Interviewer: How does a binder grip a site that mixes exposed hydrophobic side chains, loop backbone and a strongly acidic tail? That is the problem posed by the 16S rRNA processing protein RimM from Lactobacillales.

The target is: MEVYEGDNLIGTIKEILQPGANDVWVVKRKGKRDLLLPYIPPVVLNVDIPNKRVDVEILEGLDDED

The starting 92-residue minibinder is: RRRPRPLSDENIDNLGTSIWAIVYASRHSSLARIRRRLRRLARRYGVDDALFAVVLDAAEDQLRIFLAPEPPPRGGMARRIADRIRRFLRRR

Computed backbone of the complex, before any changes:
């Protein structure tokens, strides 16, 4: 399952953490630290299972590479 | 530039999970970096200075849990953060 922000391939889902409330997706990225995304509507915009694609919005603060 | 998200029950839960994720991802970084990331996230939810103090306190407690040698408490870590925010808002 590949993760995109717009046309930008962010990475692939490596692991799912369950801290309660909502799940957190661990996204493996080439050449960058893993990105942790909460599975919540403002972040996960669309899941396209036939195309193995997830569209996300990375809210400010969630990516440590900023 | 977007309007801040309202602090509905759903968005309080969303905020709690996002705080947890930031602290987990940054648990081996500095507190200054964690605070900066939390400030950026907090702007999306219209969090004022008083509530931000609660956010930071919850984040520091969560960081201690991640860095402790014992296993973390069973279940509900992100929910407990959200519940702290919810309790603070009710007392206003």
């Amino acid at each position: 399952m590949e993760v995109y922000e717009g046309d930008n391939l962010i990475g692939t889902i490596k692991e799912i953490l369950q801290p309660g409330a909502n799940d957190v997706w661990v996204v493996k990225r080439k050449g960058k630290r893993d990105l942790l995304l909460p599975y919540i509507p403002p972040v996960v915009l669309n899941v396209d299972i036939p195309n193995k694609r997830v569209d996300v919005e990375i809210l400010e603060g969630l990516d440590d590479e900023d | 530039r977007r309007r801040p998200r309202p602090l509905s029950d759903e968005n309080i839960d969303n905020l709690g999970t996002s705080i947890w994720a930031i602290v987990y991802a940054s648990r081996h970084s500095s507190l200054a970096r964690i605070r900066r990331r939390l400030r950026r996230l907090a702007r999306r939810y219209g969090v004022d200075d008083a509530l931000f103090a609660v956010v930071l306190d919850a984040a520091e407690d969560q960081l201690r849990i991640f860095l402790a040698p014992e296993p973390p408490p069973r279940g509900g870590m992100a929910r407990r953060i959200a519940d702290r925010i919810r309790r603070f808002l009710r007392r206003r």

Designer: It has to cover greasy surface without stranding polar groups. All structures and binding outcomes here are computed rather than measured, and may be mistaken.

Interviewer: Take alanine in place of binder Arg37 and lysine in place of Arg40. Arg37 hydrogen-bonds to the target's Gly61 and Leu62 backbone; Arg40 meets Glu60 and Gly61. Gain or loss?

Designer: Seemingly neither, so the start remains our template, the best design so far. Those hydrogen bonds go, but a salt bridge from Lys40 to target Asp64 may compensate.

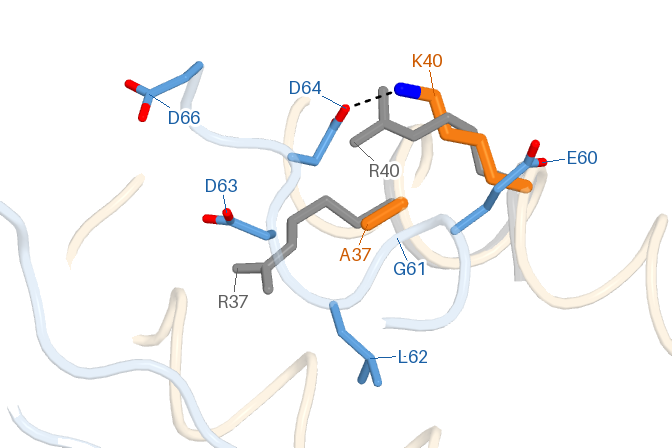
Alanine and lysine in place of Arg37 and Arg40 near target Gly61 and Asp64, with old side chains gray, new orange and target residues blue. Each close-up shows one of several predicted models, with close polar atoms joined by dashes; the text follows the consensus of the predictions, so the two can differ.

Interviewer: How about phenylalanine in place of Trp20, aspartate in place of Ser29 and valine in place of Gln62? Trp20 covers target Leu17, Pro19 and Val24, Ser29 grazes target Arg33, and Gln62 has no steady partner.

Designer: It is predicted to fare better and becomes the template. Phe20 keeps Pro19 and Val24, Asp29 forms a salt bridge with target Arg33, and Val62 stays unengaged. The smaller ring or the charge pair could contribute.

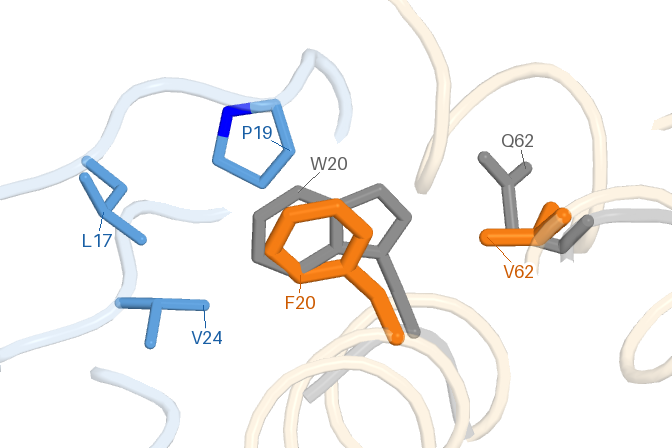
Phenylalanine and valine in place of Trp20 and Gln62, with target Leu17, Pro19 and Val24.

Interviewer: Can I safely put valine in place of Arg44 and leucine in place of Ala78? They touch target Leu59 and Pro19 respectively, Ala78 also through a backbone hydrogen bond.

Designer: Binding is expected to hold steady; the template stays. Leu78 loses that bond but spreads across target Pro19, Gly20 and Asn22, perhaps an even trade.

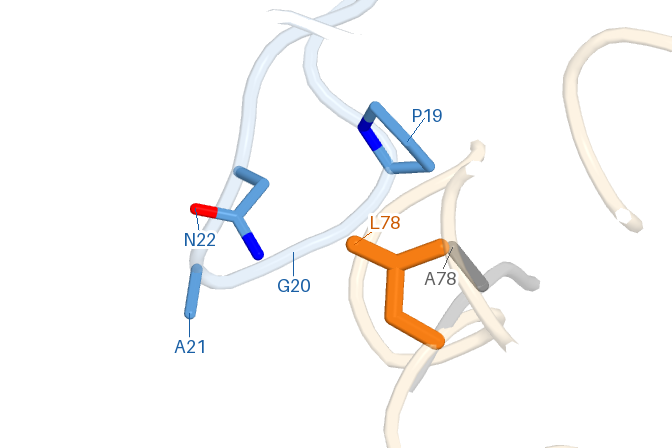
Leucine in place of Ala78, near target Pro19, Gly20 and Asn22.

Interviewer: Binder Ala21 rests against target Val24 and Leu36, Arg37 against the tail, Ala78 against Pro19. Do leucine in place of Ala21, tyrosine in place of Arg37 and methionine in place of Ala78 help or hurt?

Designer: They hurt predicted binding badly. No reliable bound arrangement emerges, so crowding by the new side chains is only a guess.

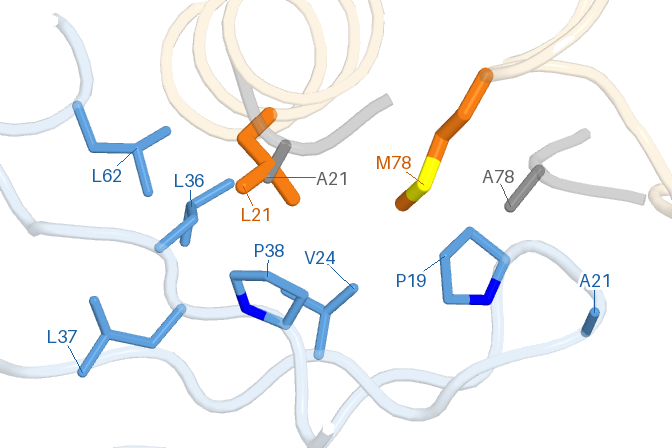
Leucine and methionine in place of binder Ala21 and Ala78, with target Pro19, Val24 and Leu36.

Interviewer: Is the target held more firmly with isoleucine in place of Phe20 and valine in place of Ala78? Both originals touch target Pro19, and Phe20 also Val24.

Designer: Less firmly, by prediction. Ile20 loses Val24, Val78 only skims the Pro19 loop, and hydrogen bonds to target Asn22 disappear. Side chains that branch near the backbone may fit poorly here.

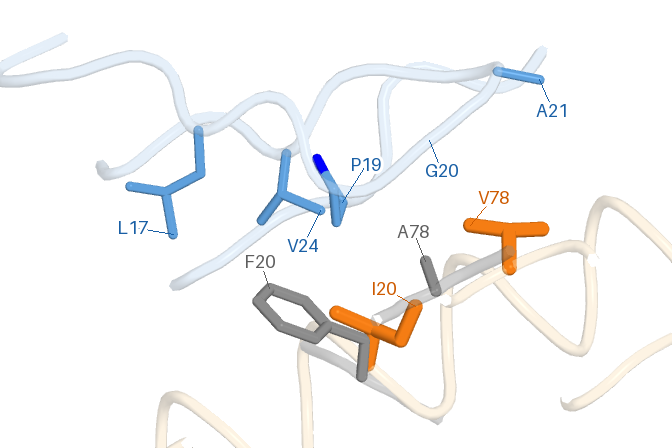
Isoleucine and valine in place of Phe20 and Ala78, near target Pro19 and Val24.

Interviewer: Does serine in place of Ile22, with valine in place of Ala78, damage the interface? Ile22 lies against target Gly61 and Leu62, Ala78 against Pro19.

Designer: Yes, modelled binding suffers. Ser22 hydrogen-bonds to Gly61's backbone but gives up the hydrophobic contact, a plausible cost. Val78 keeps its Pro19 bond, though it may share the blame.

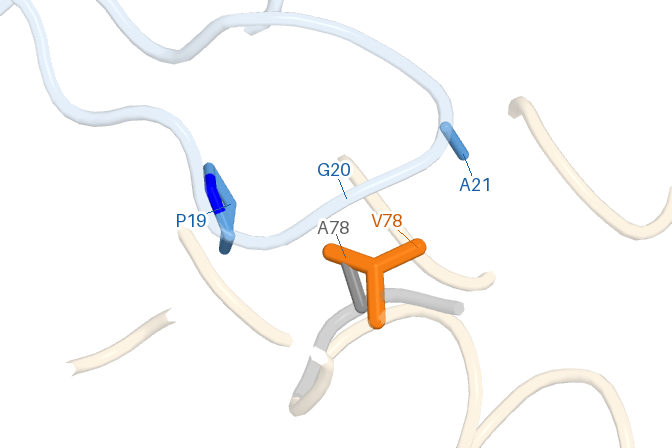
Valine in place of Ala78, near target Pro19, Gly20 and Ala21.

Interviewer: Gain or loss for aspartate in place of Asn14 and valine in place of Arg74? Asn14 hydrogen-bonds to target Asn22 and touches Ile40; Arg74 has no lasting contact.

Designer: A predicted gain, and both edits enter the template. Asp14 keeps Ile40 without the hydrogen bond, while Val74 reaches target Pro19, possibly burying more of its ring.

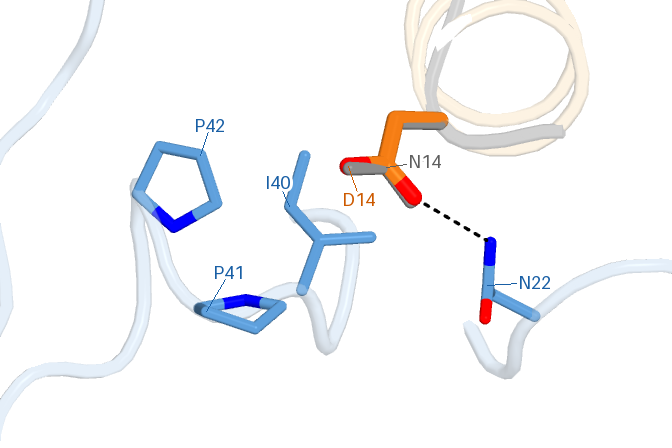
Aspartate in place of Asn14, near target Asn22 and Ile40.

Interviewer: Asp29 pairs with target Arg33, and Arg40 leans on target Glu60. How does the variant with asparagine in place of Asp29 and isoleucine in place of Arg40 fare?

Designer: About equally in the predictions, so neither is kept. Ile40 meets Glu60 and Gly61. Asn29 loses the salt bridge, which suggests it is dispensable.

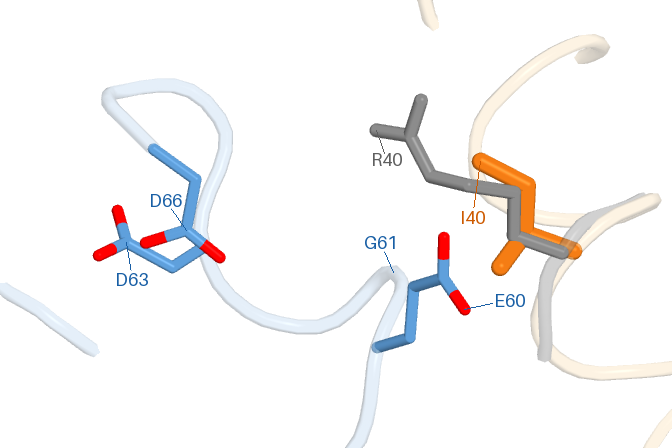
Isoleucine in place of Arg40, near target Glu60 and Gly61.

Interviewer: Can I order valine in place of Phe20, glycine in place of Ile22 and valine in place of Gly76 without losing binding? Phe20 covers target Leu17, Pro19 and Val24, Ile22 meets Gly61 and Leu62, and Gly76 hydrogen-bonds to Pro19's backbone.

Designer: No, predicted binding drops sharply, and no dependable pose remains. Lost hydrophobic bulk or a strained loop could be responsible.

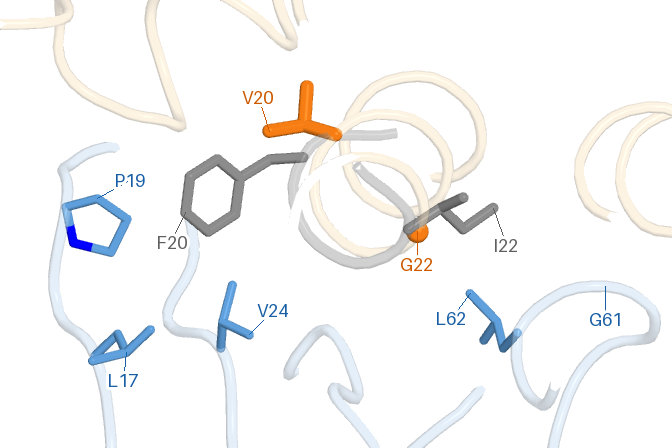
Valine and glycine in place of Phe20 and Ile22, with target Pro19, Val24 and Leu62.

Interviewer: Tyr24 covers target Leu17 and Leu36, and Asp29 pairs with target Arg33. Do lysine in place of Tyr24 and leucine in place of Asp29 hurt or help?

Designer: Neither, as computed; the template stands. Lys24 touches both leucines, presumably through its hydrocarbon stem. Leu29 loses the salt bridge, again without evident cost.

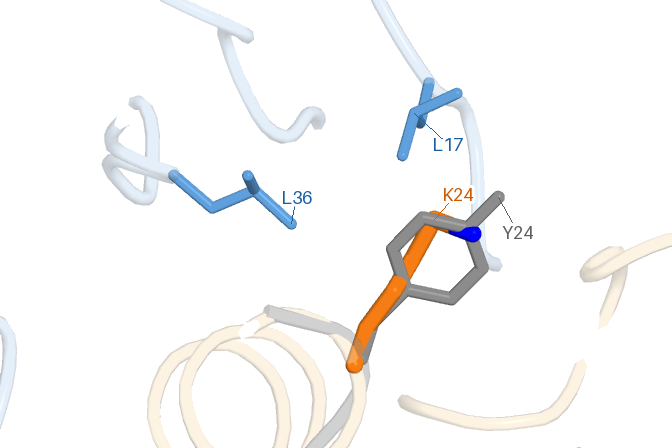
Lysine in place of Tyr24, near target Leu17 and Leu36.

Interviewer: Is binding firmer with arginine in place of Ala78 and histidine in place of Arg79? The originals sit on target Pro19 and Gly20 respectively.

Designer: It is predicted to be far weaker. Arg78 retains Pro19, but His79 only brushes Gly20, and binder Thr17 loses its hydrogen bonds to target Asn22. The pair may push this loop off the binder's first helix.

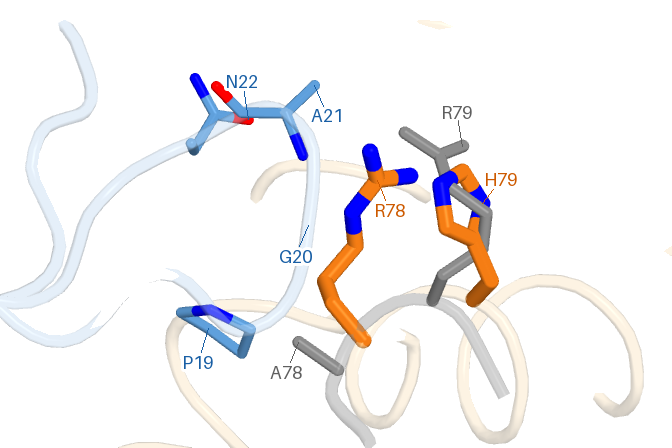
Arginine and histidine in place of Ala78 and Arg79, near target Pro19, Gly20 and Asn22.

Interviewer: Is there any damage from lysine in place of Arg40, which touches target Glu60, and glutamate in place of Asp61, which touches nothing steadily?

Designer: No, modelled binding holds, and the template is unchanged. Glu61 stays unengaged. Lys40 gains a salt bridge to target Asp66, perhaps too exposed to water to add much.

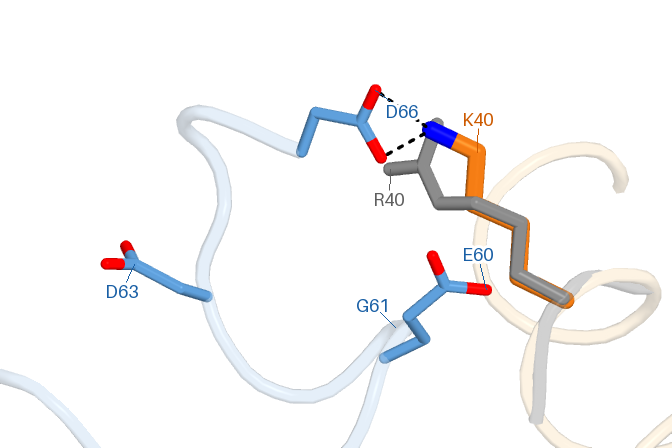
Lysine in place of Arg40, near target Glu60 and Asp66.

Interviewer: Asp13 touches target Ala21, and Arg79 target Gly20. Are tyrosine in place of Asp13 and leucine in place of Arg79 a gain or a loss?

Designer: A wash, by prediction, and not carried forward. Tyr13 adds a backbone hydrogen bond to target Asn22, and Leu79 reaches target Ala21. Extra contacts need not mean improvement.

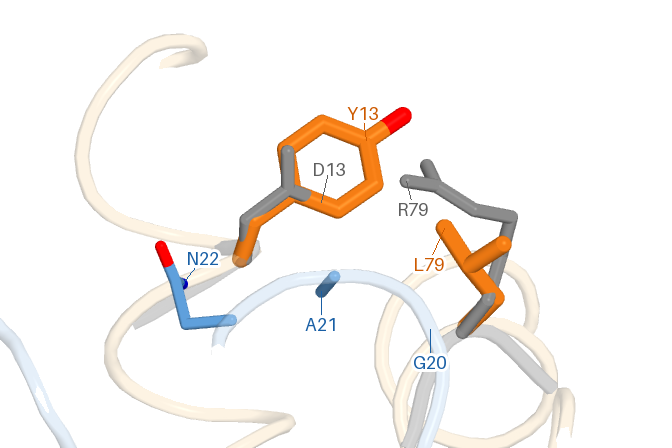
Tyrosine and leucine in place of Asp13 and Arg79, near target Gly20, Ala21 and Asn22.

Interviewer: How do leucine in place of Arg3 and glycine in place of Ala25 fare? Arg3 has no steady partner; Ala25 touches target Leu36, and its backbone hydrogen-bonds to target Arg33.

Designer: Better in the predictions, giving a new template. Leu3 remains unengaged and Gly25 only grazes those partners, so the contacts don't explain it.

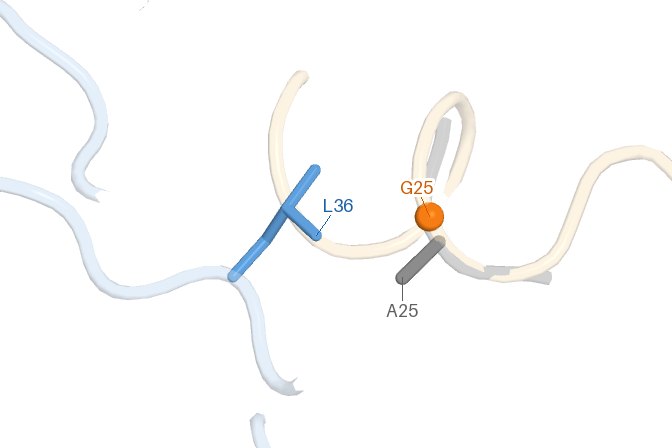
Glycine in place of Ala25, near target Leu36.

Interviewer: Can I risk phenylalanine in place of Tyr24, glutamine in place of binder Arg33 and methionine in place of Arg37? They respectively touch target Leu17, skim Asp64 and Asp66, and hydrogen-bond to Gly61 and Leu62.

Designer: Binding is expected to drop. Phe24 covers target Leu17 and Leu36, Gln33 skims Asp64, and Met37 meets the tail without hydrogen bonds. Alanine was tolerated at 37, so removing both positive charges near this acidic stretch may be the cost.

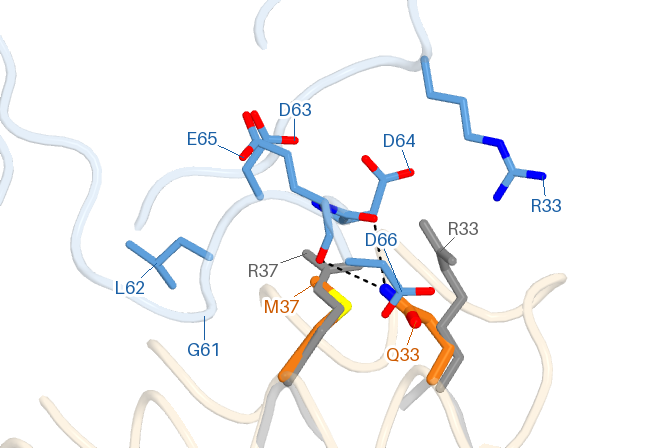
Glutamine and methionine in place of binder Arg33 and Arg37, near target Gly61 through Asp66.

Interviewer: Arg40 meets target Glu60 and Asp66, Leu41 grazes Glu60 and Gly61, and Val74 covers Pro19. Do lysine in place of Arg40, phenylalanine in place of Leu41 and glutamine in place of Val74 help or hurt?

Designer: They hurt, as modelled. Lys40 lacks the Asp66 salt bridge, Phe41 reaches target Leu59 and Leu62, and Gln74 leaves Pro19. Lysine was tolerated before, so I suspect the other edits.

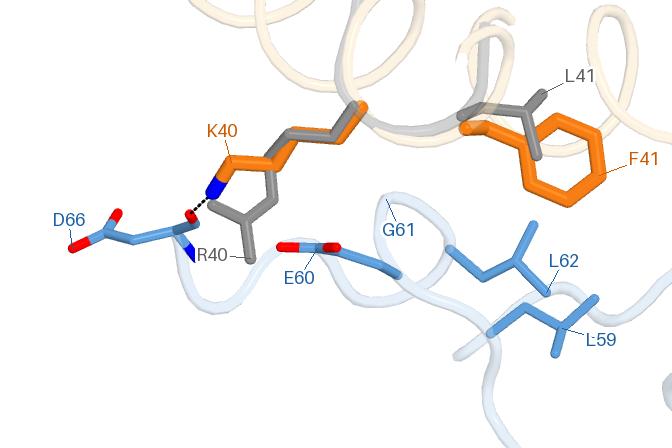
Lysine and phenylalanine in place of Arg40 and Leu41, near target Leu59, Leu62 and Asp66.

Interviewer: Is the grip firmer with glycine in place of Arg5 and serine in place of Leu41? Arg5 brushes target Pro42, and Leu41 brushes Glu60 and Gly61.

Designer: Yes, by prediction, and this becomes the template. Gly5 has no steady contact and Ser41 only light ones, but binder Asp14, Arg43 and Arg44 gain target Asn22, Glu60 and Pro42 respectively. Less bulk may let those residues settle.

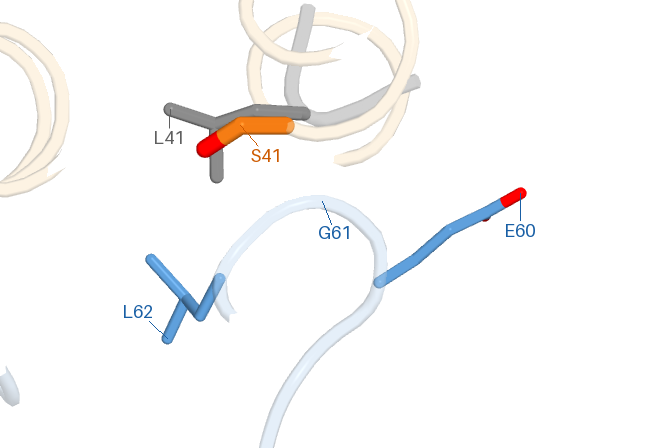
Serine in place of Leu41, near target Glu60, Gly61 and Leu62.

Interviewer: Do alanine in place of Ser26 and lysine in place of Ser41 damage the interface? Ser26 skims target Arg33, and Ser41 skims Glu60 through Leu62.

Designer: Yes, predicted binding suffers greatly. Both new residues make only glancing contact, while binder Ile22 loses target Leu62, and Arg40 and Arg43 lose their salt bridges. Lysine's length may displace the tail despite its favorable charge.

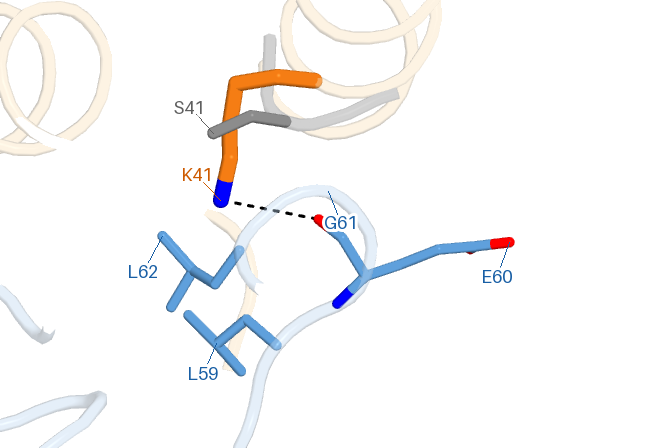
Lysine in place of Ser41, near target Leu59 through Leu62.

Interviewer: Which design comes out best?

Designer: The template carrying Leu3, Gly5, Asp14, Phe20, Gly25, Asp29, Ser41, Val62 and Val74. It is predicted to bind far better than the start, with a confidently modelled interface.

Its sequence is: RRLPGPLSDENIDDLGTSIFAIVYGSRHDSLARIRRRLRRSARRYGVDDALFAVVLDAAEDVLRIFLAPEPPPVGGMARRIADRIRRFLRRR

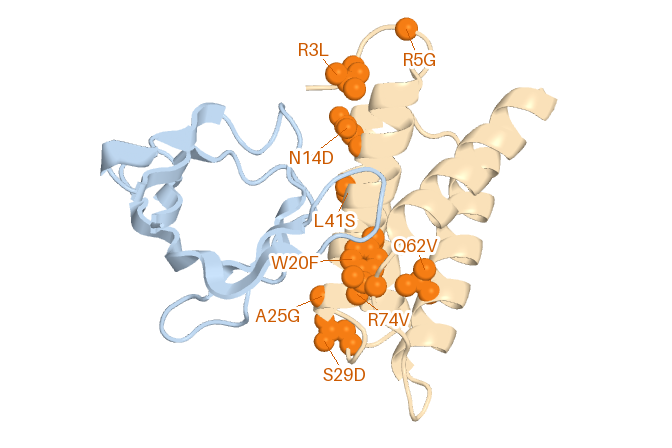
The final complex, target pale blue and binder pale orange, with side chains that differ from the start as orange spheres.

Interviewer: What does this target want from a binder?

Designer: The predictions favor a first helix with phenylalanine at 20 over target Pro19 and Val24, alanine at 21 against Val24 and Leu36, isoleucine at 22 against Leu62, and Thr17 hydrogen-bonding to Asn22. Around target Pro19 they favor hydrophobic Val74 and backbone hydrogen bonds from binder residues 76 to 79. For the acidic tail, they favor arginines along the second helix and a small residue at 41. Binder positions 24, 29 and 40 appear tolerant.

Because edits came in groups, individual blame is uncertain. Still, the predictions disfavor variants that remove the ring at 20, shrink 22, put phenylalanine or lysine at 41, or strip several positive charges facing the tail. At 78, leucine is tolerated, while valine, methionine and arginine appear only in variants predicted to bind less well.